# Shaping a minibinder against a DUF1398 protein

The target was a DUF1398 domain-containing protein from Alphaproteobacteria: MHNHVKSIVEECSKGSEENRLNFPQVIAKLAEAGVEGYFADLRRSNKIYYLPDGTSIEMASAPVEFPVAATFDATGVETAVRQAQRSEITYRIFCESVMAAGCAGYLVSLPGRRVVYFGRTAELHVEHFPSAN

The starting design was a 78-residue minibinder: SYDLGQRLAAALFRKLKENGASPEALEELPRLYRNFMKSADNPKNAKKAMKEFKRKARELLKKNGLSDDDEELKELLQ

The predicted pose of the binder on its target:
């Protein structure tokens, strides 16, 4: 039974949306819970968290009513990532900004220590977690 | 600010959606917003970026036969 993990996943999702948790804090909590990674579908307002045993936990996200651009603009995605890393924008503004840059979703891998942002054309932009050194 | 930019982008999207947004409009609005976000990333350009975003937003509305006649959109475009 994954009730403890589900509770942590729910807190991570809500904490991000309410701007109580930043990305490093979310990653730390998910790592402690044994989560392998997650996929955020920005058009569906949904996140799926994966566990190493092949099970998953689905969480609905707050809807973001904004179009995902057909054209993928990796520079626009990178700009939004940097603004979020500097704590200059909320998670909602981050989502809308990357959607405006053509991002349809993103995959977070804890063992891979990276995020893959991808567009409607399967173009992608990779953001690595900051190195400890 | 980024707050004001997001509010304008959201208001523009609602206006376009309510009036049967064309494929061209649905591509243009995101382009305007992401260009604003990129320009505003440099704080020295933030006021200029907002002024340009508002100018382009008014052009987008006009191209689609729309006005800024709702209270929120009027306020955001001042």
């Amino acid at each position: 039974m994954h009730n403890h993990v589900k509770s942590i996943v729910e807190e991570c999702s809500k904490g991000s949306e309410e701007n109580r948790l930043n990305f490093p804090q979310v990653i730390a909590k998910l790592a402690e819970a044994g989560v392998e990674g997650y996929f955020a579908d920005l058009r569906r307002s949904n996140k799926i968290y994966y566990l190493p045993d092949g099970t998953s936990i689905e969480m609905a996200s707050a809807p973001v009513e904004f179009p995902v651009a057909a054209t993928f603009d990796a520079t626009g995605v990178e700009t939004a990532v940097r603004q979020a890393q500097r704590s200059e924008i909320t998670y909602r503004i981050f989502c809308e900004s990357v959607m405006a840059a053509g991002c349809a979703g993103y995959l977070v891998s804890l063992p891979g220590r990276r995020v893959v942002y991808f567009g409607r054309t399967a173009e992608l932009h990779v953001e690595h977690f900051p190195s400890a050194n | 600010s980024y707050d004001l930019g997001q509010r304008l982008a959201a208001a523009l999207f609602r206006k376009l959606k309510e009036n049967g947004a064309s494929p061209e409009a649905l591509e243009e609005l995101p382009r305007l917003y992401r260009n604003f976000m990129k320009s505003a990333d440099n704080p020295k350009n933030a006021k200029k970026a907002m002024k340009e975003f508002k100018r382009k937003a008014r052009e987008l509305l006009k191209k689609n036969g729309l006005s800024d006649d709702d209270e929120e959109l009027k306020e955001l475009l001042q």

The site joined a target loop, including F66, P67 and D73, to a helical surface bearing Q83, R86, E96, S97 and A100. The binder met it with its first two helices. Structures were computed and each change was judged from the predicted interface, so nothing here was measured. Every design was built on the incumbent, the best so far, and compared with it.

## 1. D41E

Binder D41, in helix 2, touched target T79, hydrogen-bonded to Q83 and formed a salt bridge with R86, close to the like-charged E88. Given D41E, predicted binding dropped sharply, and the model could not place the binder reliably. Glutamate keeps the charge but reaches farther, which may have spoiled this polar network.

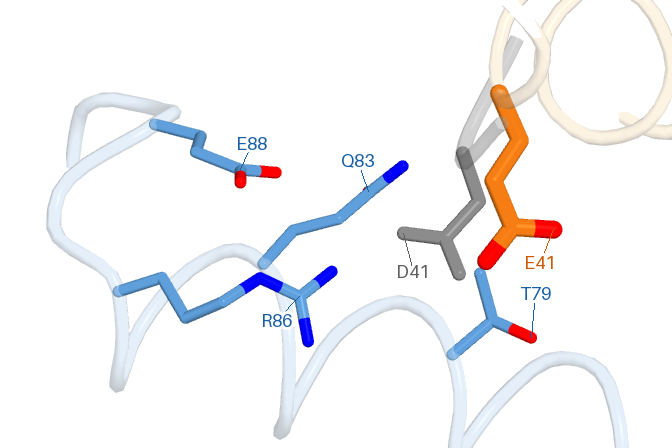
D41E beside target T79, Q83, R86 and E88, with the old side chain gray, the new one orange and target residues blue. In every panel, a dashed line is a polar contact in that particular model; the description keeps to bonds found in a majority of the models.

## 2. D3T

Binder D3, in helix 1, only grazed target I93. With D3T aboard, affinity was expected to fall. Threonine grazed I93 too, while binder P30 lost contact with target F66. The contacts offer no clear explanation.

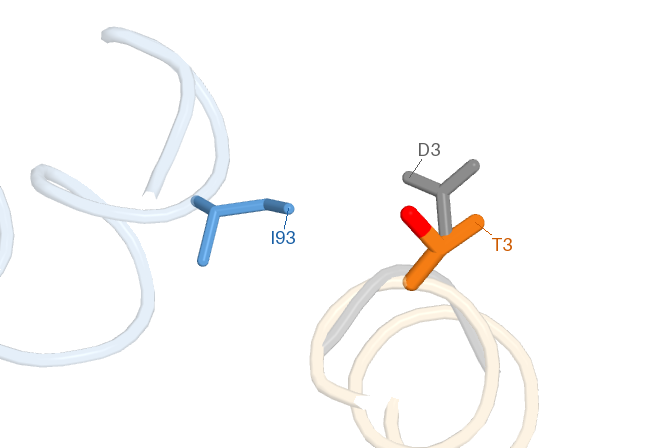
D3T near target I93.

## 3. M37A

Binder M37, in helix 2, rested against target S97 and hydrogen-bonded to Q83 through its backbone. Our model estimated that M37A greatly diminished binding, leaving no dependable arrangement. Alanine can make the same backbone bond, so the missing side chain probably mattered.

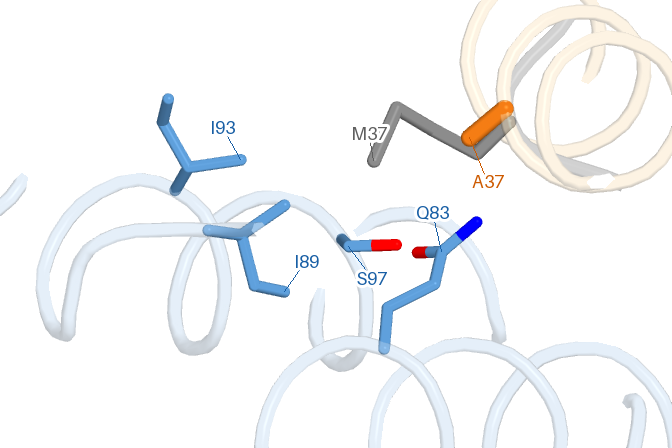
M37A overlaid on the earlier design's pose, with target Q83, I89, I93 and S97.

## 4. F13L/L29W/Y33T

These binder residues all met target F66; F13 also touched E65 and P67, and Y33 touched E96 and A100. The variant's affinity was estimated to be far below the incumbent's, and its placement was uncertain. Removing aromatic rings while adding bulk at 29 may have disrupted the fit around F66, though no single change can be blamed.

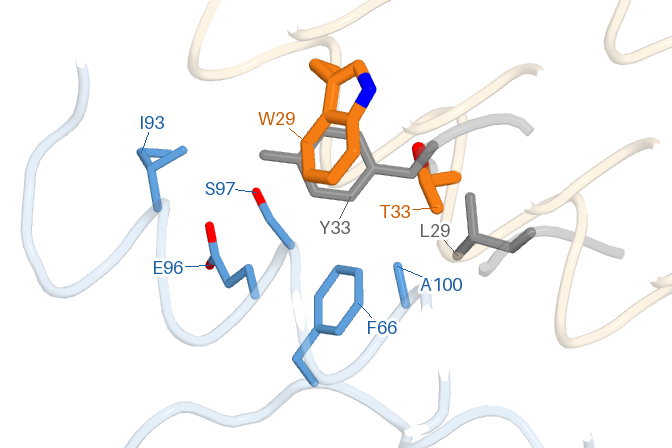
Y33T and L29W with target F66, I93, E96, S97 and A100.

## 5. F13Y

Binder F13, in helix 1, lay along target E65, F66 and P67. Predicted binding rose with F13Y, and this design became the incumbent. Tyrosine kept the same partners, so its contacts do not explain the gain. Plausibly, the ring preserved the packing while the hydroxyl suited a partly polar edge.

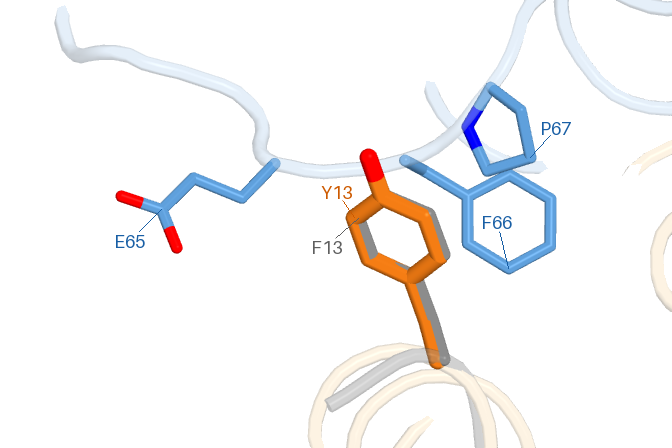
F13Y against target E65, F66 and P67.

## 6. M37K

Binder M37 still contacted target Q83 and S97. Carrying M37K, the binder was expected to lose much of its affinity, and no convincing complex emerged. Lysine is long and flexible like methionine, but its charge may be costly in a sheltered spot.

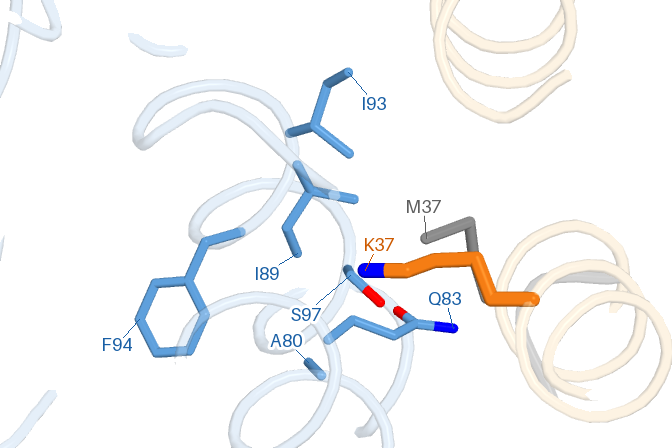
M37K overlaid on the earlier design's pose, with target A80, Q83, I89, I93, F94 and S97.

## 7. Y13K/E27N/K38Q

Binder Y13 covered target E65 to P67. In the incumbent, binder E27 touched target A69 and bonded to A70's backbone, while binder K38 paired with target D73 and lay against T75, G76 and T79. Our model estimated that the changes severely weakened binding, and it could not settle on a position. Losing the ring, the salt bridge or glutamate's reach could each have contributed.

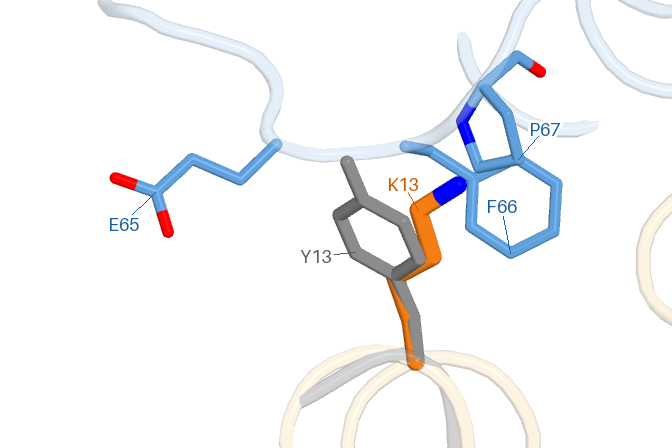
Y13K overlaid on the earlier design's pose, with target E65, F66 and P67.

## 8. A10R

Binder A10, in helix 1, had no consistent target contact. The A10R variant's affinity was estimated to be close to the incumbent's, and it was not kept. Arginine formed a salt bridge with target E96 but approached the positive R92, and binder L29 lost touch with target F66. These effects may have cancelled.

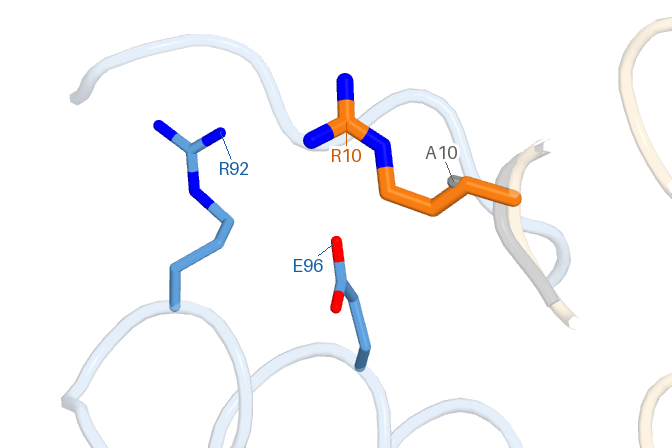
A10R with target R92 and E96.

## 9. E71P

Binder E71 sat in helix 4, without a lasting target contact. Given E71P, predicted binding stayed level, and the incumbent remained. Proline made no lasting contact either; it often disturbs helices, but this position was probably too remote to matter.

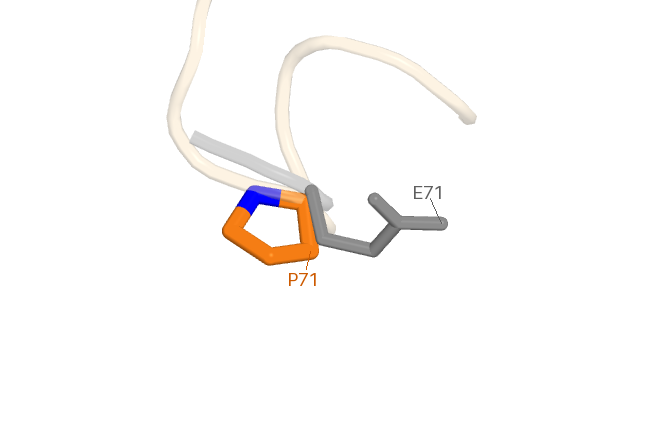
E71P, with no target residue close enough to draw.

## 10. L26I/L29M/Y33Q

In binder helix 2, L26 brushed target P67, L29 met F66, and Y33 spanned F66, E96 and A100. With these changes, affinity was expected to decline. Binder M29 added contact with target P67, but I26 lost it and Q33 retained only F66. Binder M37 and K38 also slipped from target S97 and T75, respectively. The missing tyrosine ring is a plausible cause, though it was not tested alone.

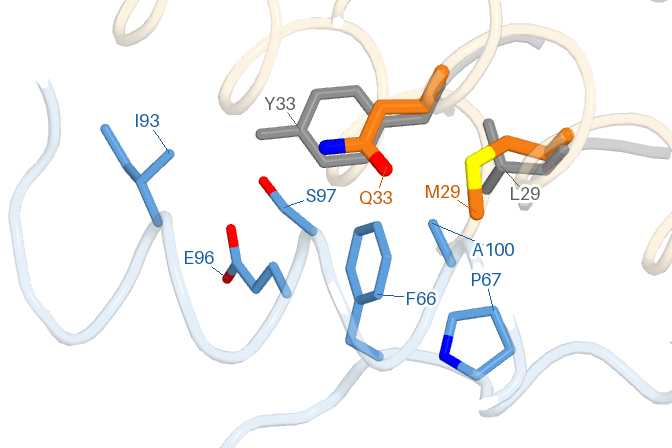
Y33Q and L29M with target F66, P67, I93, E96, S97 and A100.

## 11. P30R/M37F/K38W

Binder P30 nestled against target F66, P67 and A100, binder M37 met target S97, and binder K38 paired with target D73. Our model estimated that this set cut binding steeply, with no trustworthy docking. The bulkier side chains may have crowded the interface, and tryptophan could not replace lysine's charge.

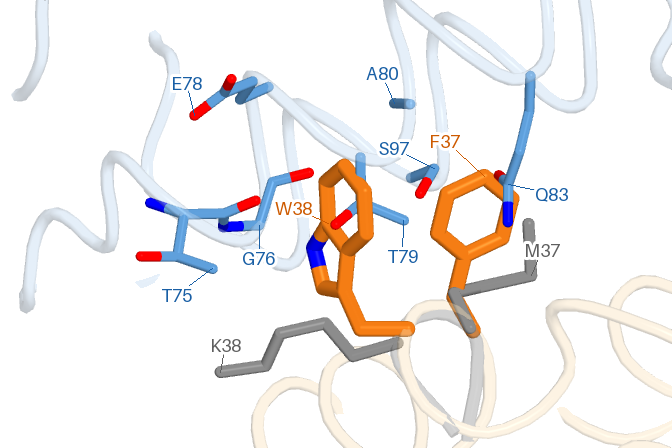
K38W and M37F overlaid on the earlier design's pose, with target T75, G76, E78, T79, A80, Q83 and S97.

## 12. L26F/Y33H/M37S

Binder L26 skimmed target P67, Y33 bridged target F66, E96 and A100, and M37 met target Q83 and S97. The variant's affinity was estimated to be much lower than the incumbent's. Binder F26 still only skimmed P67, H33 lost target E96, and binder R34 and K38 shed some packing. Binder S37 kept the backbone bond but lost target S97, consistent with M37A in suggesting that this bond alone is insufficient.

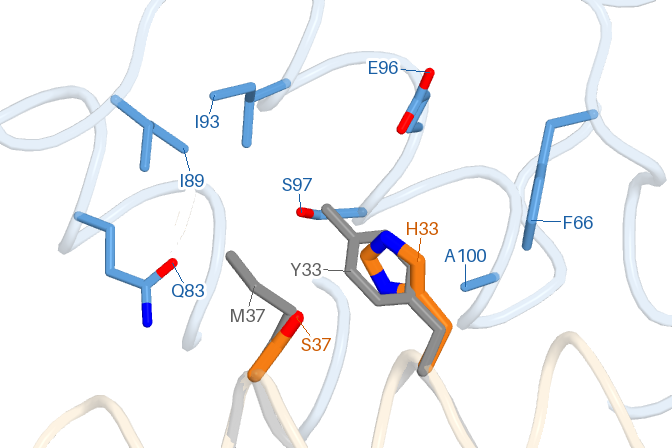
Y33H and M37S with target F66, Q83, I89, I93, E96, S97 and A100.

## 13. L26W/Y33P/R34A

Alongside binder L26 and Y33, this design changed R34, which formed a salt bridge with target D73, bonded to A100's backbone and touched A101. Predicted binding dropped steeply, and the complex was poorly defined. Proline may have distorted helix 2, while alanine could not supply arginine's bonds; their effects cannot be separated from tryptophan's.

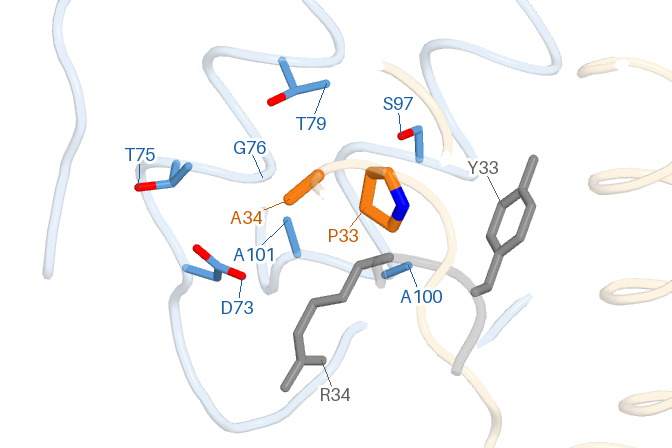
Y33P and R34A overlaid on the earlier design's pose, with target D73, T75, G76, T79, S97, A100 and A101.

## 14. Q6S/L26E/P30A

Binder Q6 touched target I93 and hydrogen-bonded to E96, binder L26 grazed target P67, and binder P30 met target F66, P67 and A100. With all three changes, affinity was expected to rise, and this design became the incumbent.

Binder S6 hydrogen-bonded to target R92 as well as E96, and binder E26 settled against target P67. Binder A30 touched target A69 and A100, while the unchanged E27 gained hydrogen bonds to target T71. Replacing proline may have let helix 2 sit better against the loop, but the credit belongs to the set.

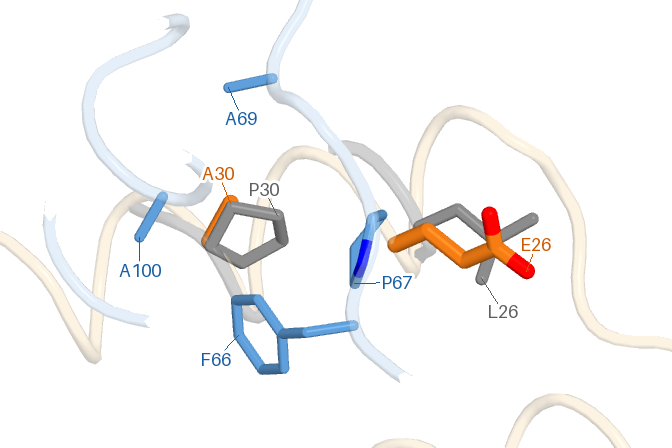
P30A and L26E with target F66, P67, A69 and A100.

## 15. Y2S/A9M/R34M

Binder Y2 hydrogen-bonded to target Q83 and lay against E88 and I89. Binder A9 touched target F66, and R34 bonded to target D73 and A100. Our model estimated that the changes greatly reduced binding. Binder M9 added target P67, but S2 merely brushed target I89 and I93, and M34 kept only packing. Binder E26, Y33 and M37 lost contacts too. The added nonpolar contact apparently could not offset these losses.

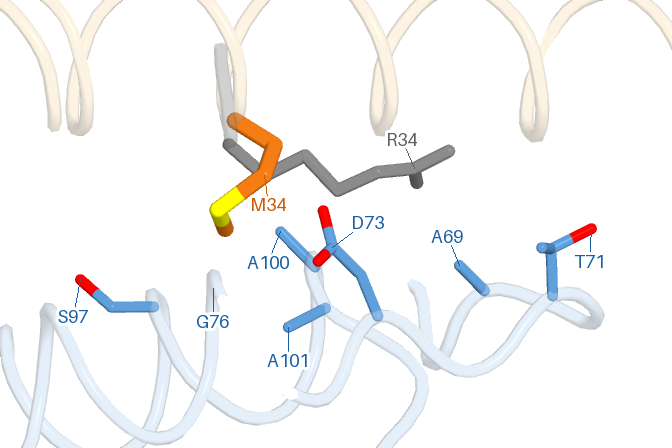
R34M with target A69, T71, D73, G76, S97, A100 and A101.

## 16. E26Q/E27G/R34Y

Binder E26 met target P67, E27 engaged target A69 to T71, and R34 paired with target D73. The variant's affinity was estimated to be lower than the incumbent's. Binder Q26 kept its contact, but G27 let go of the loop. Binder Y34 hydrogen-bonded to target D73 and Y33 to target E96, yet both the R34 and K38 salt bridges were gone. The neutral bonds may have been insufficient compensation.

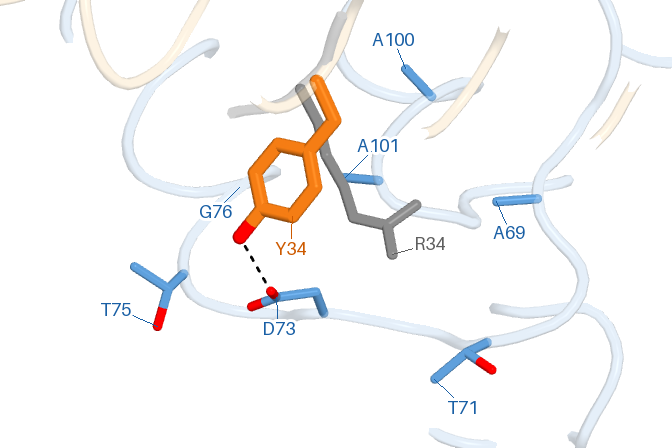
R34Y with target A69, T71, D73, T75, G76, A100 and A101.

## 17. A9E

Binder A9, in helix 1, sat against target F66. Given A9E, predicted binding fell sharply, and the binder had no well-defined placement. A larger, negative side chain probably fitted poorly beside that ring and the acidic target E96.

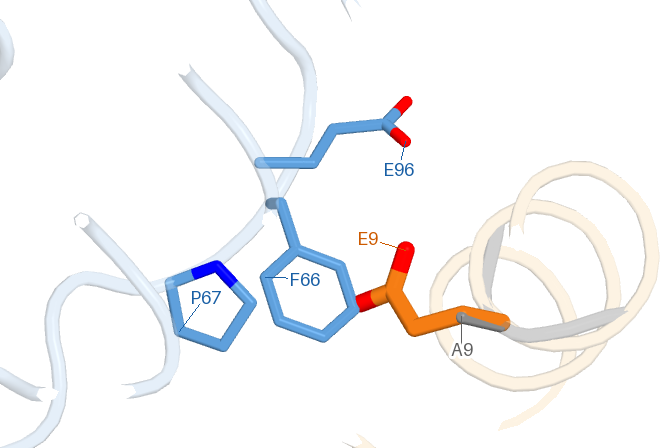
A9E overlaid on the earlier design's pose, with target F66, P67 and E96.

## What this target wants

Design 14 was the best overall, carrying F13Y and Q6S/L26E/P30A, with a confidently modelled interface and predicted binding far above the start.

Its sequence was: SYDLGSRLAAALYRKLKENGASPEAEEELARLYRNFMKSADNPKNAKKAMKEFKRKARELLKKNGLSDDDEELKELLQ

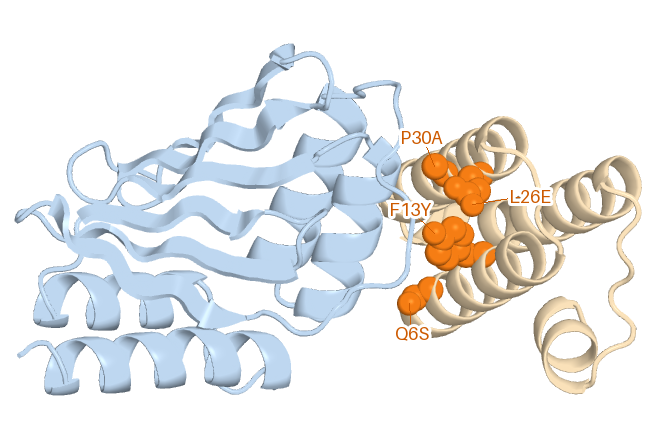
The final complex, with the target pale blue, the binder pale orange and side chains differing from the start as orange spheres.

Around target F66, the predictions favored a small residue at binder position 9, tyrosine at 13, and retaining L29 and Y33. Binder E26, E27 and A30 lined the rest of the loop, and S6 bonded to target R92 and E96.

Along the target's helices, they favored methionine at binder position 37 and the short aspartate at 41, facing target Q83 and R86. They also supported keeping binder Y2 beside target Q83, and the positive R34 and K38 beside target D73, although these, like L29 and Y33, were only changed in groups.

The clearest things to avoid, according to the predictions, were glutamate at binder position 9 or 41, alanine or lysine at 37 and, less severely, threonine at 3. A new salt bridge from position 10 brought no predicted gain.